The target is a lysozyme inhibitor LprI-like N-terminal domain-containing protein from Oceanobacillus zhaokaii.

Target sequence: MADFVSSEDKTGLIQVLLLEPTLSKEKTEKANNVPADKEDTAINNTEAVEVSLKETYLEKLNNAEKEVEELEPADSTTLSLKEVENERYGIWDDLLNEIYGELKVQLPAGEMDQLKEEQLSWITYRDNSAHESSLKFEGASWEPVEYASVLANLTQERCHELVENYMK

Starting minibinder sequence: QSLKEEIDEAMAIYLKFIRKGEITDDELDFIKRVIRRYIEENPDSEELREFLNEDSSPEEILEAFVRVMSRYNQ

All structures and effects on binding are computed, not measured, and may be mistaken.

Looking at Asp8Asn + Phe17Tyr + Tyr72Arg in the binder, the predicted binding verdict is unfavorable. In helix 1, Asn8 gains a hydrogen bond to target Ser76, but Tyr17 loses the packing of Phe17 against target Val5. Near the C terminus, Arg72 lacks the backbone hydrogen bond that Tyr72 makes with target Ser141. The pose shifts, and the losses may outweigh the gains. The starting design remains the parent sequence.

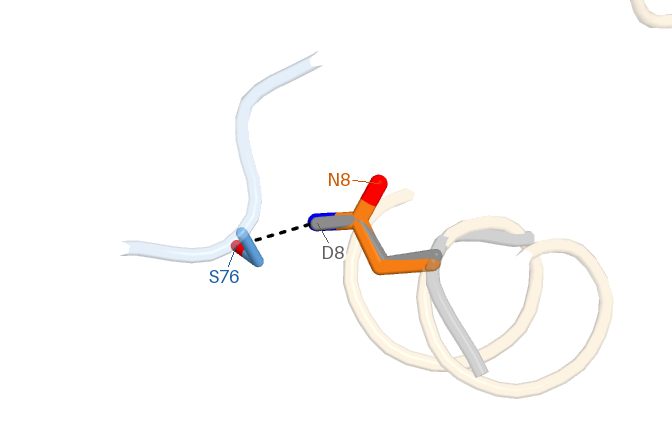
Asp8Asn beside target Ser76, with the old binder laid onto the new pose, the old side chain gray, the new one orange and the target residue blue. These views use one predicted model apiece and draw its polar contacts as dashes; the text goes by what most predictions agree on, which may be fewer bonds.

With the parent sequence as the baseline, Arg19Gln + Met69Gly greatly lowers predicted affinity for the target. Neutral Gln19 in helix 1 gives up a salt bridge to target Glu85 and a hydrogen bond to target Asn153. In helix 4, Gly69 has no side chain to replace the methionine lying against target Phe137 and Trp142, and glycine may also weaken the helix. Either substitution could be responsible, and neither is kept.

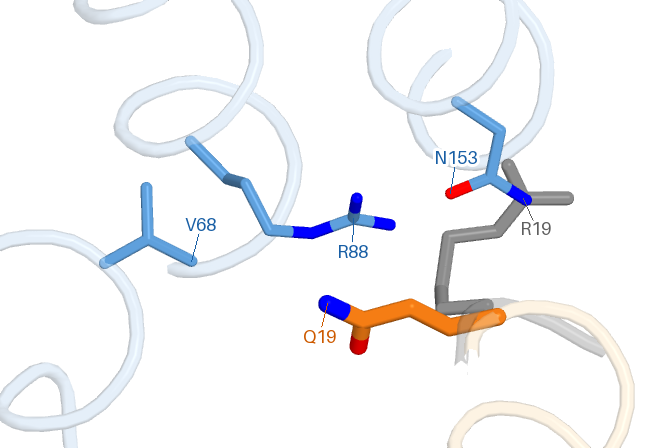
Arg19Gln with target Val68, Arg88 and Asn153, the old binder overlaid on the new pose.

Binding to the target after Asp8Thr + Glu22Tyr + Val66Ala is predicted to improve. Whereas Asp8 only grazes the surface, Thr8 rests against target Ser76, Thr77 and Leu81, a partly nonpolar patch that plausibly prefers a methyl group to a carboxylate. Loop residue Tyr22 has no persistent contact, and Ala66 in helix 4 largely withdraws from target Phe137. The pose also moves, so the credit cannot be assigned. This mutant becomes the parent sequence.

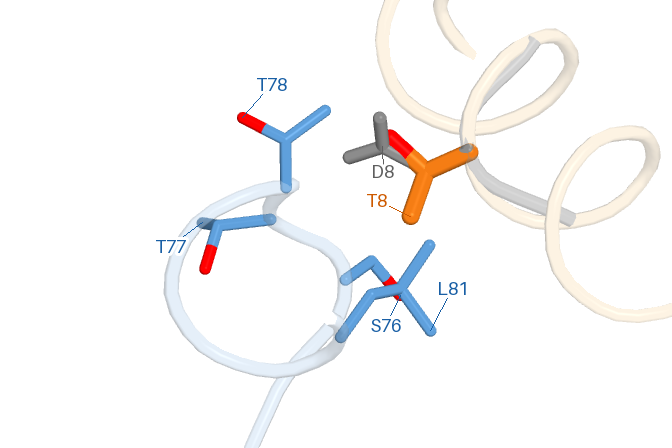
Asp8Thr with target Ser76, Thr77, Thr78 and Leu81, the old binder overlaid on the new pose.

For Asp25Gln + Ser70Ala, the computed binding verdict is favorable. Ala70 in helix 4 lies against target Phe137 as serine does, but without a hydroxyl, which may better suit the aromatic ring. In helix 2, Gln25 brushes target Ile14, whereas Asp25 has no stable contact, and a shift in pose brings binder Pro58 onto the same isoleucine. Both substitutions are carried forward.

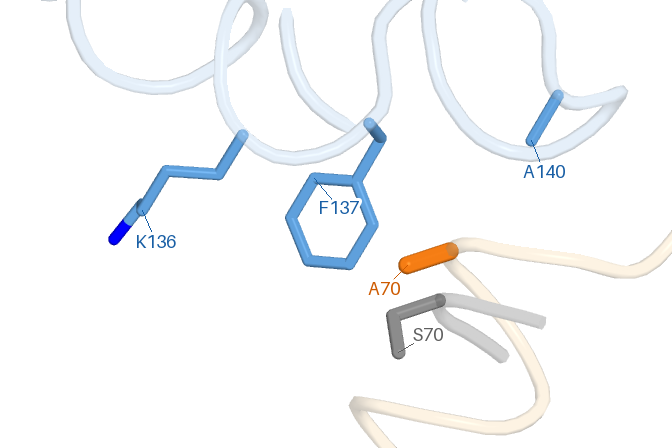
Ser70Ala with target Lys136, Phe137 and Ala140.

Relative to the new parent sequence, Tyr14Phe + Ile23Arg + Glu63Leu sharply lowers modelled affinity. Phe14 in helix 1 keeps contact with target Trp142, and Leu63 in helix 4 newly reaches target Lys10 and Leu13. However, loop residue Arg23 loses the backbone hydrogen bond to target Ile14, and binder Pro58 leaves that residue too. Disrupted pairing with this target strand is one plausible cause. The mutant is dropped.

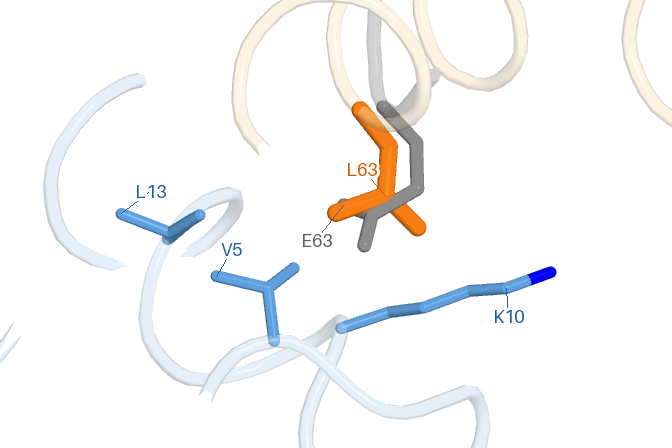
Glu63Leu with target Val5, Lys10 and Leu13, the old binder overlaid on the new pose.

Binding after Thr8Asn + Gly21Gln is expected to be reduced. Asn8 still touches target Ser76, but loses the hydrogen bond to its backbone and the packing against target Thr77 and Leu81. Gln21 forfeits the backbone hydrogen bond between Gly21 and target Val16, perhaps because the loop needs a conformation that glycine adopts more easily. The parent sequence is retained.

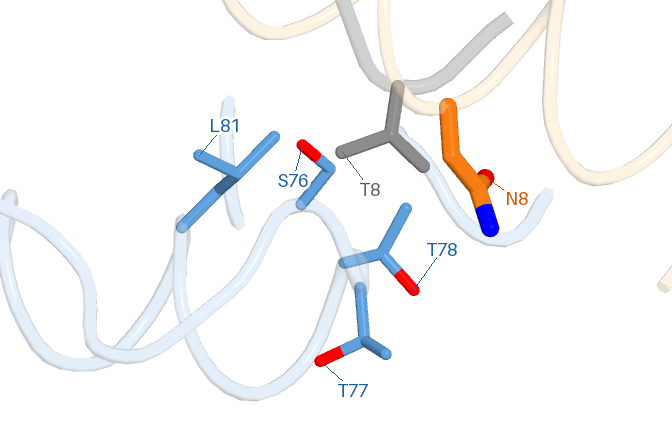
Thr8Asn with target Ser76, Thr77, Thr78 and Leu81.

Looking at Leu15Arg + Leu62His + Asn73Asp, the predicted verdict is strongly unfavorable. Leu15 in helix 1 sits among target Leu81, Glu85, Trp142 and Val145. Arg15 keeps only Leu81 of these, turning toward target Leu71 and Pro73 in a different binding pose. His62 in helix 4 and Asp73 in the tail form hydrogen bonds to target Glu146 and Thr78, respectively, which apparently do not compensate. A charge at the mostly hydrophobic site of Leu15 is a likely liability, and the mutant is discarded.

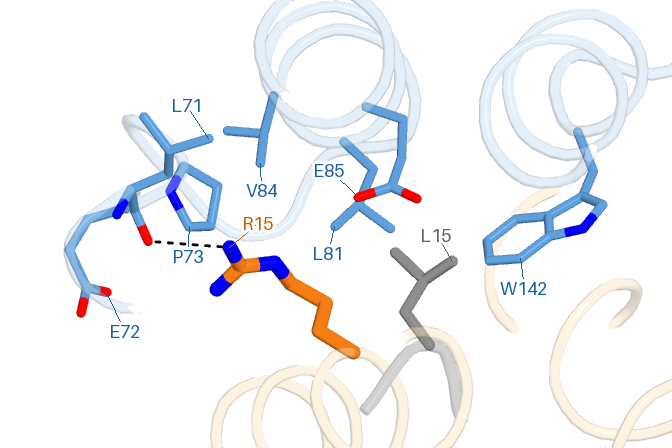
Leu15Arg with target Leu71, Pro73, Leu81, Glu85 and Trp142.

With the parent sequence as the baseline, Glu5Met + Arg19Lys + Ala70Val greatly lowers computed affinity. Met5, early in helix 1, loses contact with target Ser76, and Lys19 pairs with target Glu85, whereas Arg19 in the current parent pairs with target Glu69. Val70 still meets target Phe137. As the pose shifts, binder Thr8 loses its hydrogen bond and much of its packing, suggesting that this end of the helix is dislodged. None of these substitutions is kept.

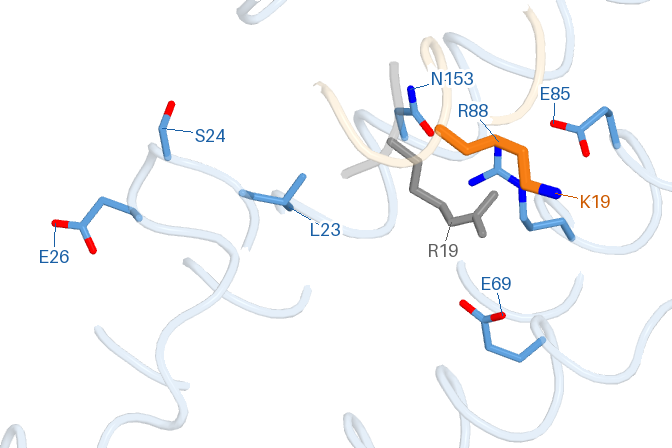
Arg19Lys with target Glu69, Glu85, Arg88 and Asn153.

Predicted binding after Met11Ile + Leu28Tyr + Ala66Val is much reduced. In the parent, Met11 in helix 1 lies across target Thr78, Leu81 and Trp142, while Leu28 in helix 2 and Ala66 only skim target Ile14 and Phe137, respectively. The mutant cannot be placed reliably on the target, so its contacts offer no explanation. Branched isoleucine may fit poorly where flexible methionine sits, but this is conjecture. The parent sequence stands.

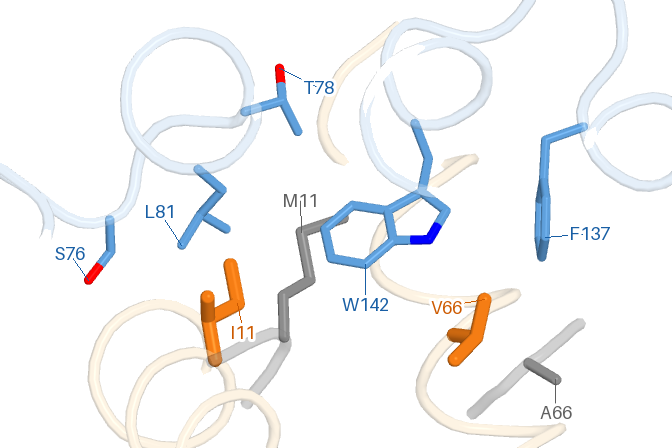
Met11Ile + Ala66Val with target Ser76, Thr78, Leu81, Phe137 and Trp142.

For Lys4Arg + Glu5Asp, the predicted binding verdict is neutral. Both substitutions preserve charge at the start of helix 1. Arg4, like lysine, makes only glancing contact around target Ser76, and the shorter Asp5 draws back from that residue. Elsewhere, binder Asn73 gains a hydrogen bond to the backbone of target Ser141. This edge of the interface seems to tolerate conservative changes, and the parent sequence is unchanged.

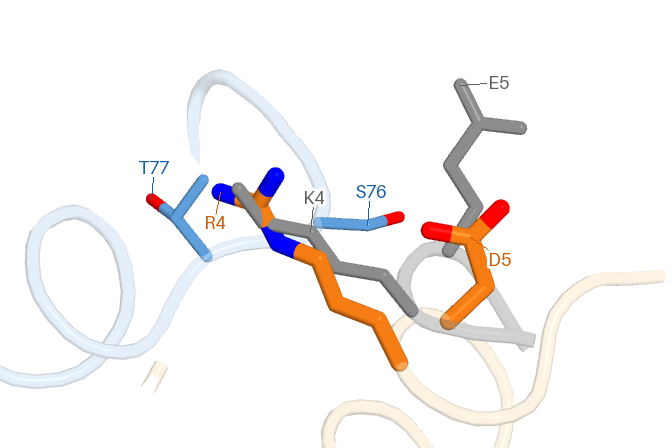
Lys4Arg + Glu5Asp with target Ser76 and Thr77.

Against the parent sequence, Ile18Leu raises predicted affinity for the target. Both side chains at this helix 1 position lightly touch target Leu18 and Asn153, and leucine trades target Ser24 for similarly loose contact with target Leu23, Glu146 and Ser149. Binder Asn73 gains a hydrogen bond to target Ser141, but it also does so in the preceding neutral mutant. The contacts therefore explain little, although the greater helix propensity of leucine may contribute. The substitution is carried forward.

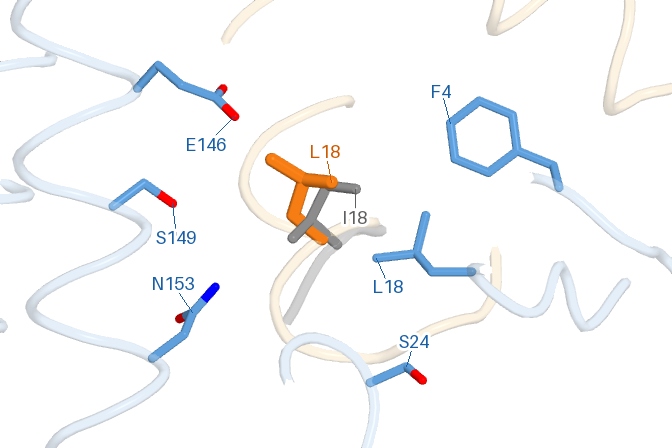
Binder Ile18Leu with target Phe4, Leu18, Ser24, Glu146, Ser149 and Asn153.

Binding after Arg19Lys + Ile23Met is predicted to weaken. Met23 preserves the backbone hydrogen bond to target Ile14. Lys19 keeps the positive charge but loses the salt bridge to target Glu69 and close packing with target Arg88, suggesting that the reach and flat guanidinium group of arginine matter. Binder Glu59 also loses contacts with target Phe4 and Ser6. The mutant is not adopted.

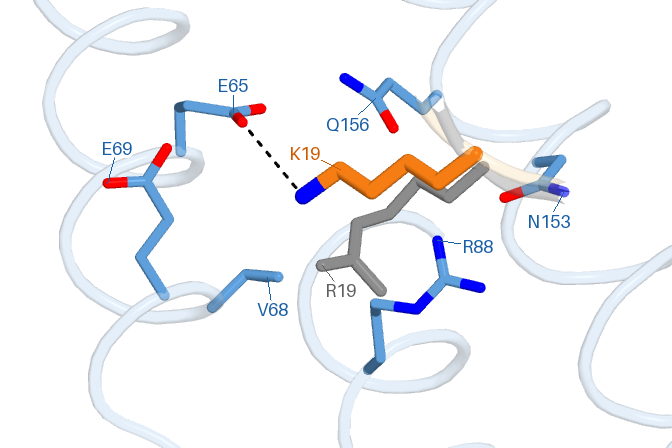
Arg19Lys with target Val68, Glu69, Arg88, Asn153 and Gln156.

Looking at Glu59Gln + Arg67Met, both in helix 4, the modelled verdict is unfavorable. Glu59 lies along target Phe4, Val5 and Ser6 and hydrogen bonds to the backbone and side chain of that serine. Gln59 instead rests against target Val16, perhaps because an amide accepts hydrogen bonds less strongly than a carboxylate. Met67 loses only a marginal contact with target Met1. The parent sequence is kept.

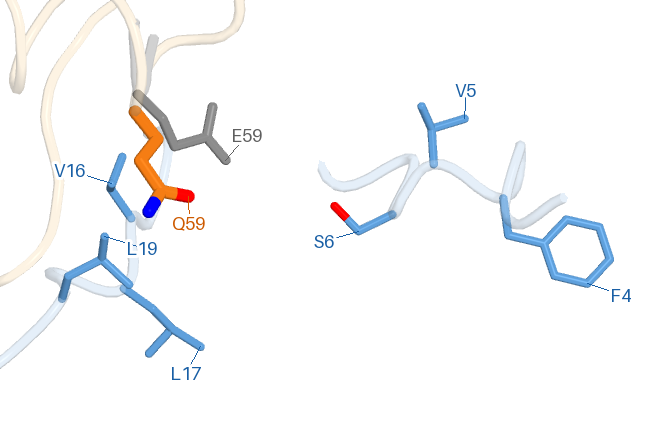
Glu59Gln with target Phe4, Val5, Ser6 and Val16.

With the parent sequence as the baseline, Asn73Asp lowers expected affinity. In the binder's tail, Asn73 hydrogen bonds to the backbone of target Gly139 and Ser141 and lies against target Ala140. Asp73 is left with a hydrogen bond to target Ser141. The side chains are nearly the same size, so the likely cause is the loss of the amide donor or the added charge. Asn73 is retained.

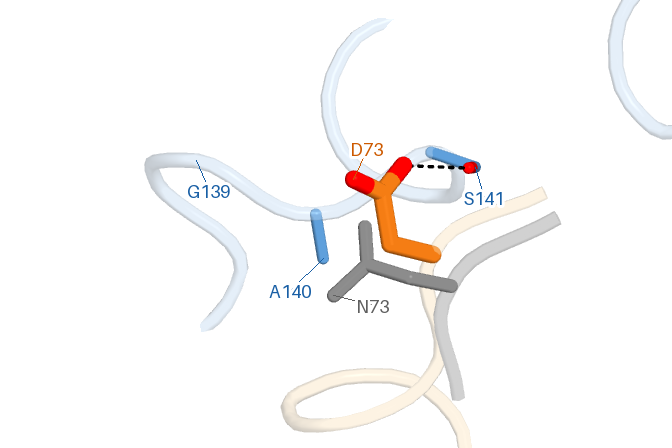
Asn73Asp with target Gly139, Ala140 and Ser141.

Computed binding after Thr8Ala is reduced. Ala8 still meets target Ser76 and Thr77 but no longer reaches target Leu81, and the binder's tail loses packing against target Ala140 and Thr78. This single substitution supports a contribution from threonine, probably through Leu81, against which neither aspartate nor asparagine packs at this position. Thr8 stays.

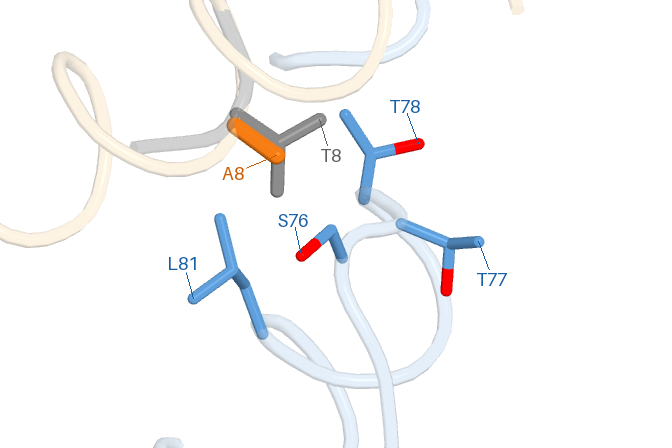
Thr8Ala with target Ser76, Thr77, Thr78 and Leu81.

For Leu18Met + Glu59Leu + Arg67Gln, the predicted binding verdict is unfavorable. Met18 exchanges loose contacts for packing against target Leu17, but neither Leu59 nor Gln67 holds a stable contact. A leucine side chain cannot reproduce the hydrogen bonds from Glu59 to target Ser6, and binder Pro58 also leaves target Ile14. As with Gln59, this points to the carboxylate, though neither mutant isolates it. The substitutions are not kept.

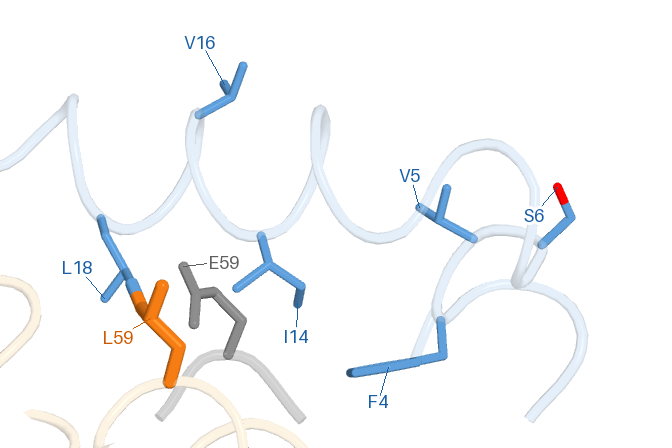
Glu59Leu with target Phe4, Val5, Ser6, Ile14, Val16 and Leu18.

The best design overall carries Asp8Thr + Ile18Leu + Glu22Tyr + Asp25Gln + Val66Ala + Ser70Ala. It is predicted to bind far better than the starting design, and its interface is modelled with confidence.

Final sequence: QSLKEEITEAMAIYLKFLRKGYITQDELDFIKRVIRRYIEENPDSEELREFLNEDSSPEEILEAFARVMARYNQ

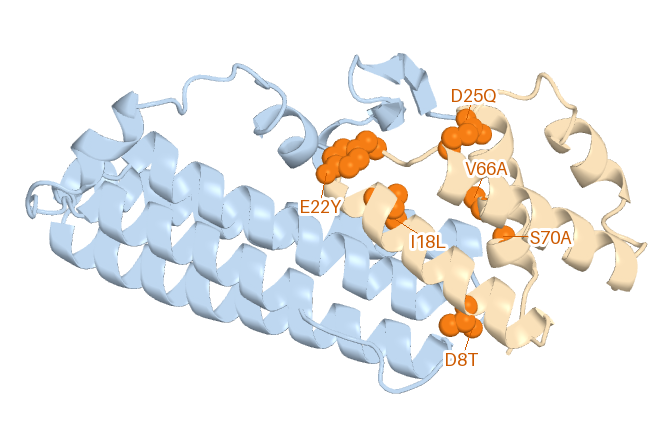
The whole final complex, with the target pale blue, the binder pale orange and side chains that differ from the start shown as orange spheres.

The predictions favor a binder that covers target Leu81, Phe137, Trp142 and Val145 with largely nonpolar side chains, here Met11, Tyr14, Leu15, Met69 and Ala70. Around this patch, binder Arg19 and Lys20 pair with target Glu69, and binder Glu59 hydrogen bonds to target Ser6. The backbones of binder Gly21 and Ile23 pair with the target strand at Val16 and Ile14, while the binder's tail, Tyr72 to Gln74, engages the target loops around Ser141 and Thr78.

Single substitutions give the clearest predicted preferences in the binder: threonine over alanine at position 8, leucine over isoleucine at 18 and asparagine over aspartate at 73. With less certainty, because the evidence comes from combined substitutions, the predictions favor keeping Met11, Arg19 and Glu59, and avoiding a charge at position 15, glycine at 69 and changes at 21 or 23 that break the backbone pairing with the target.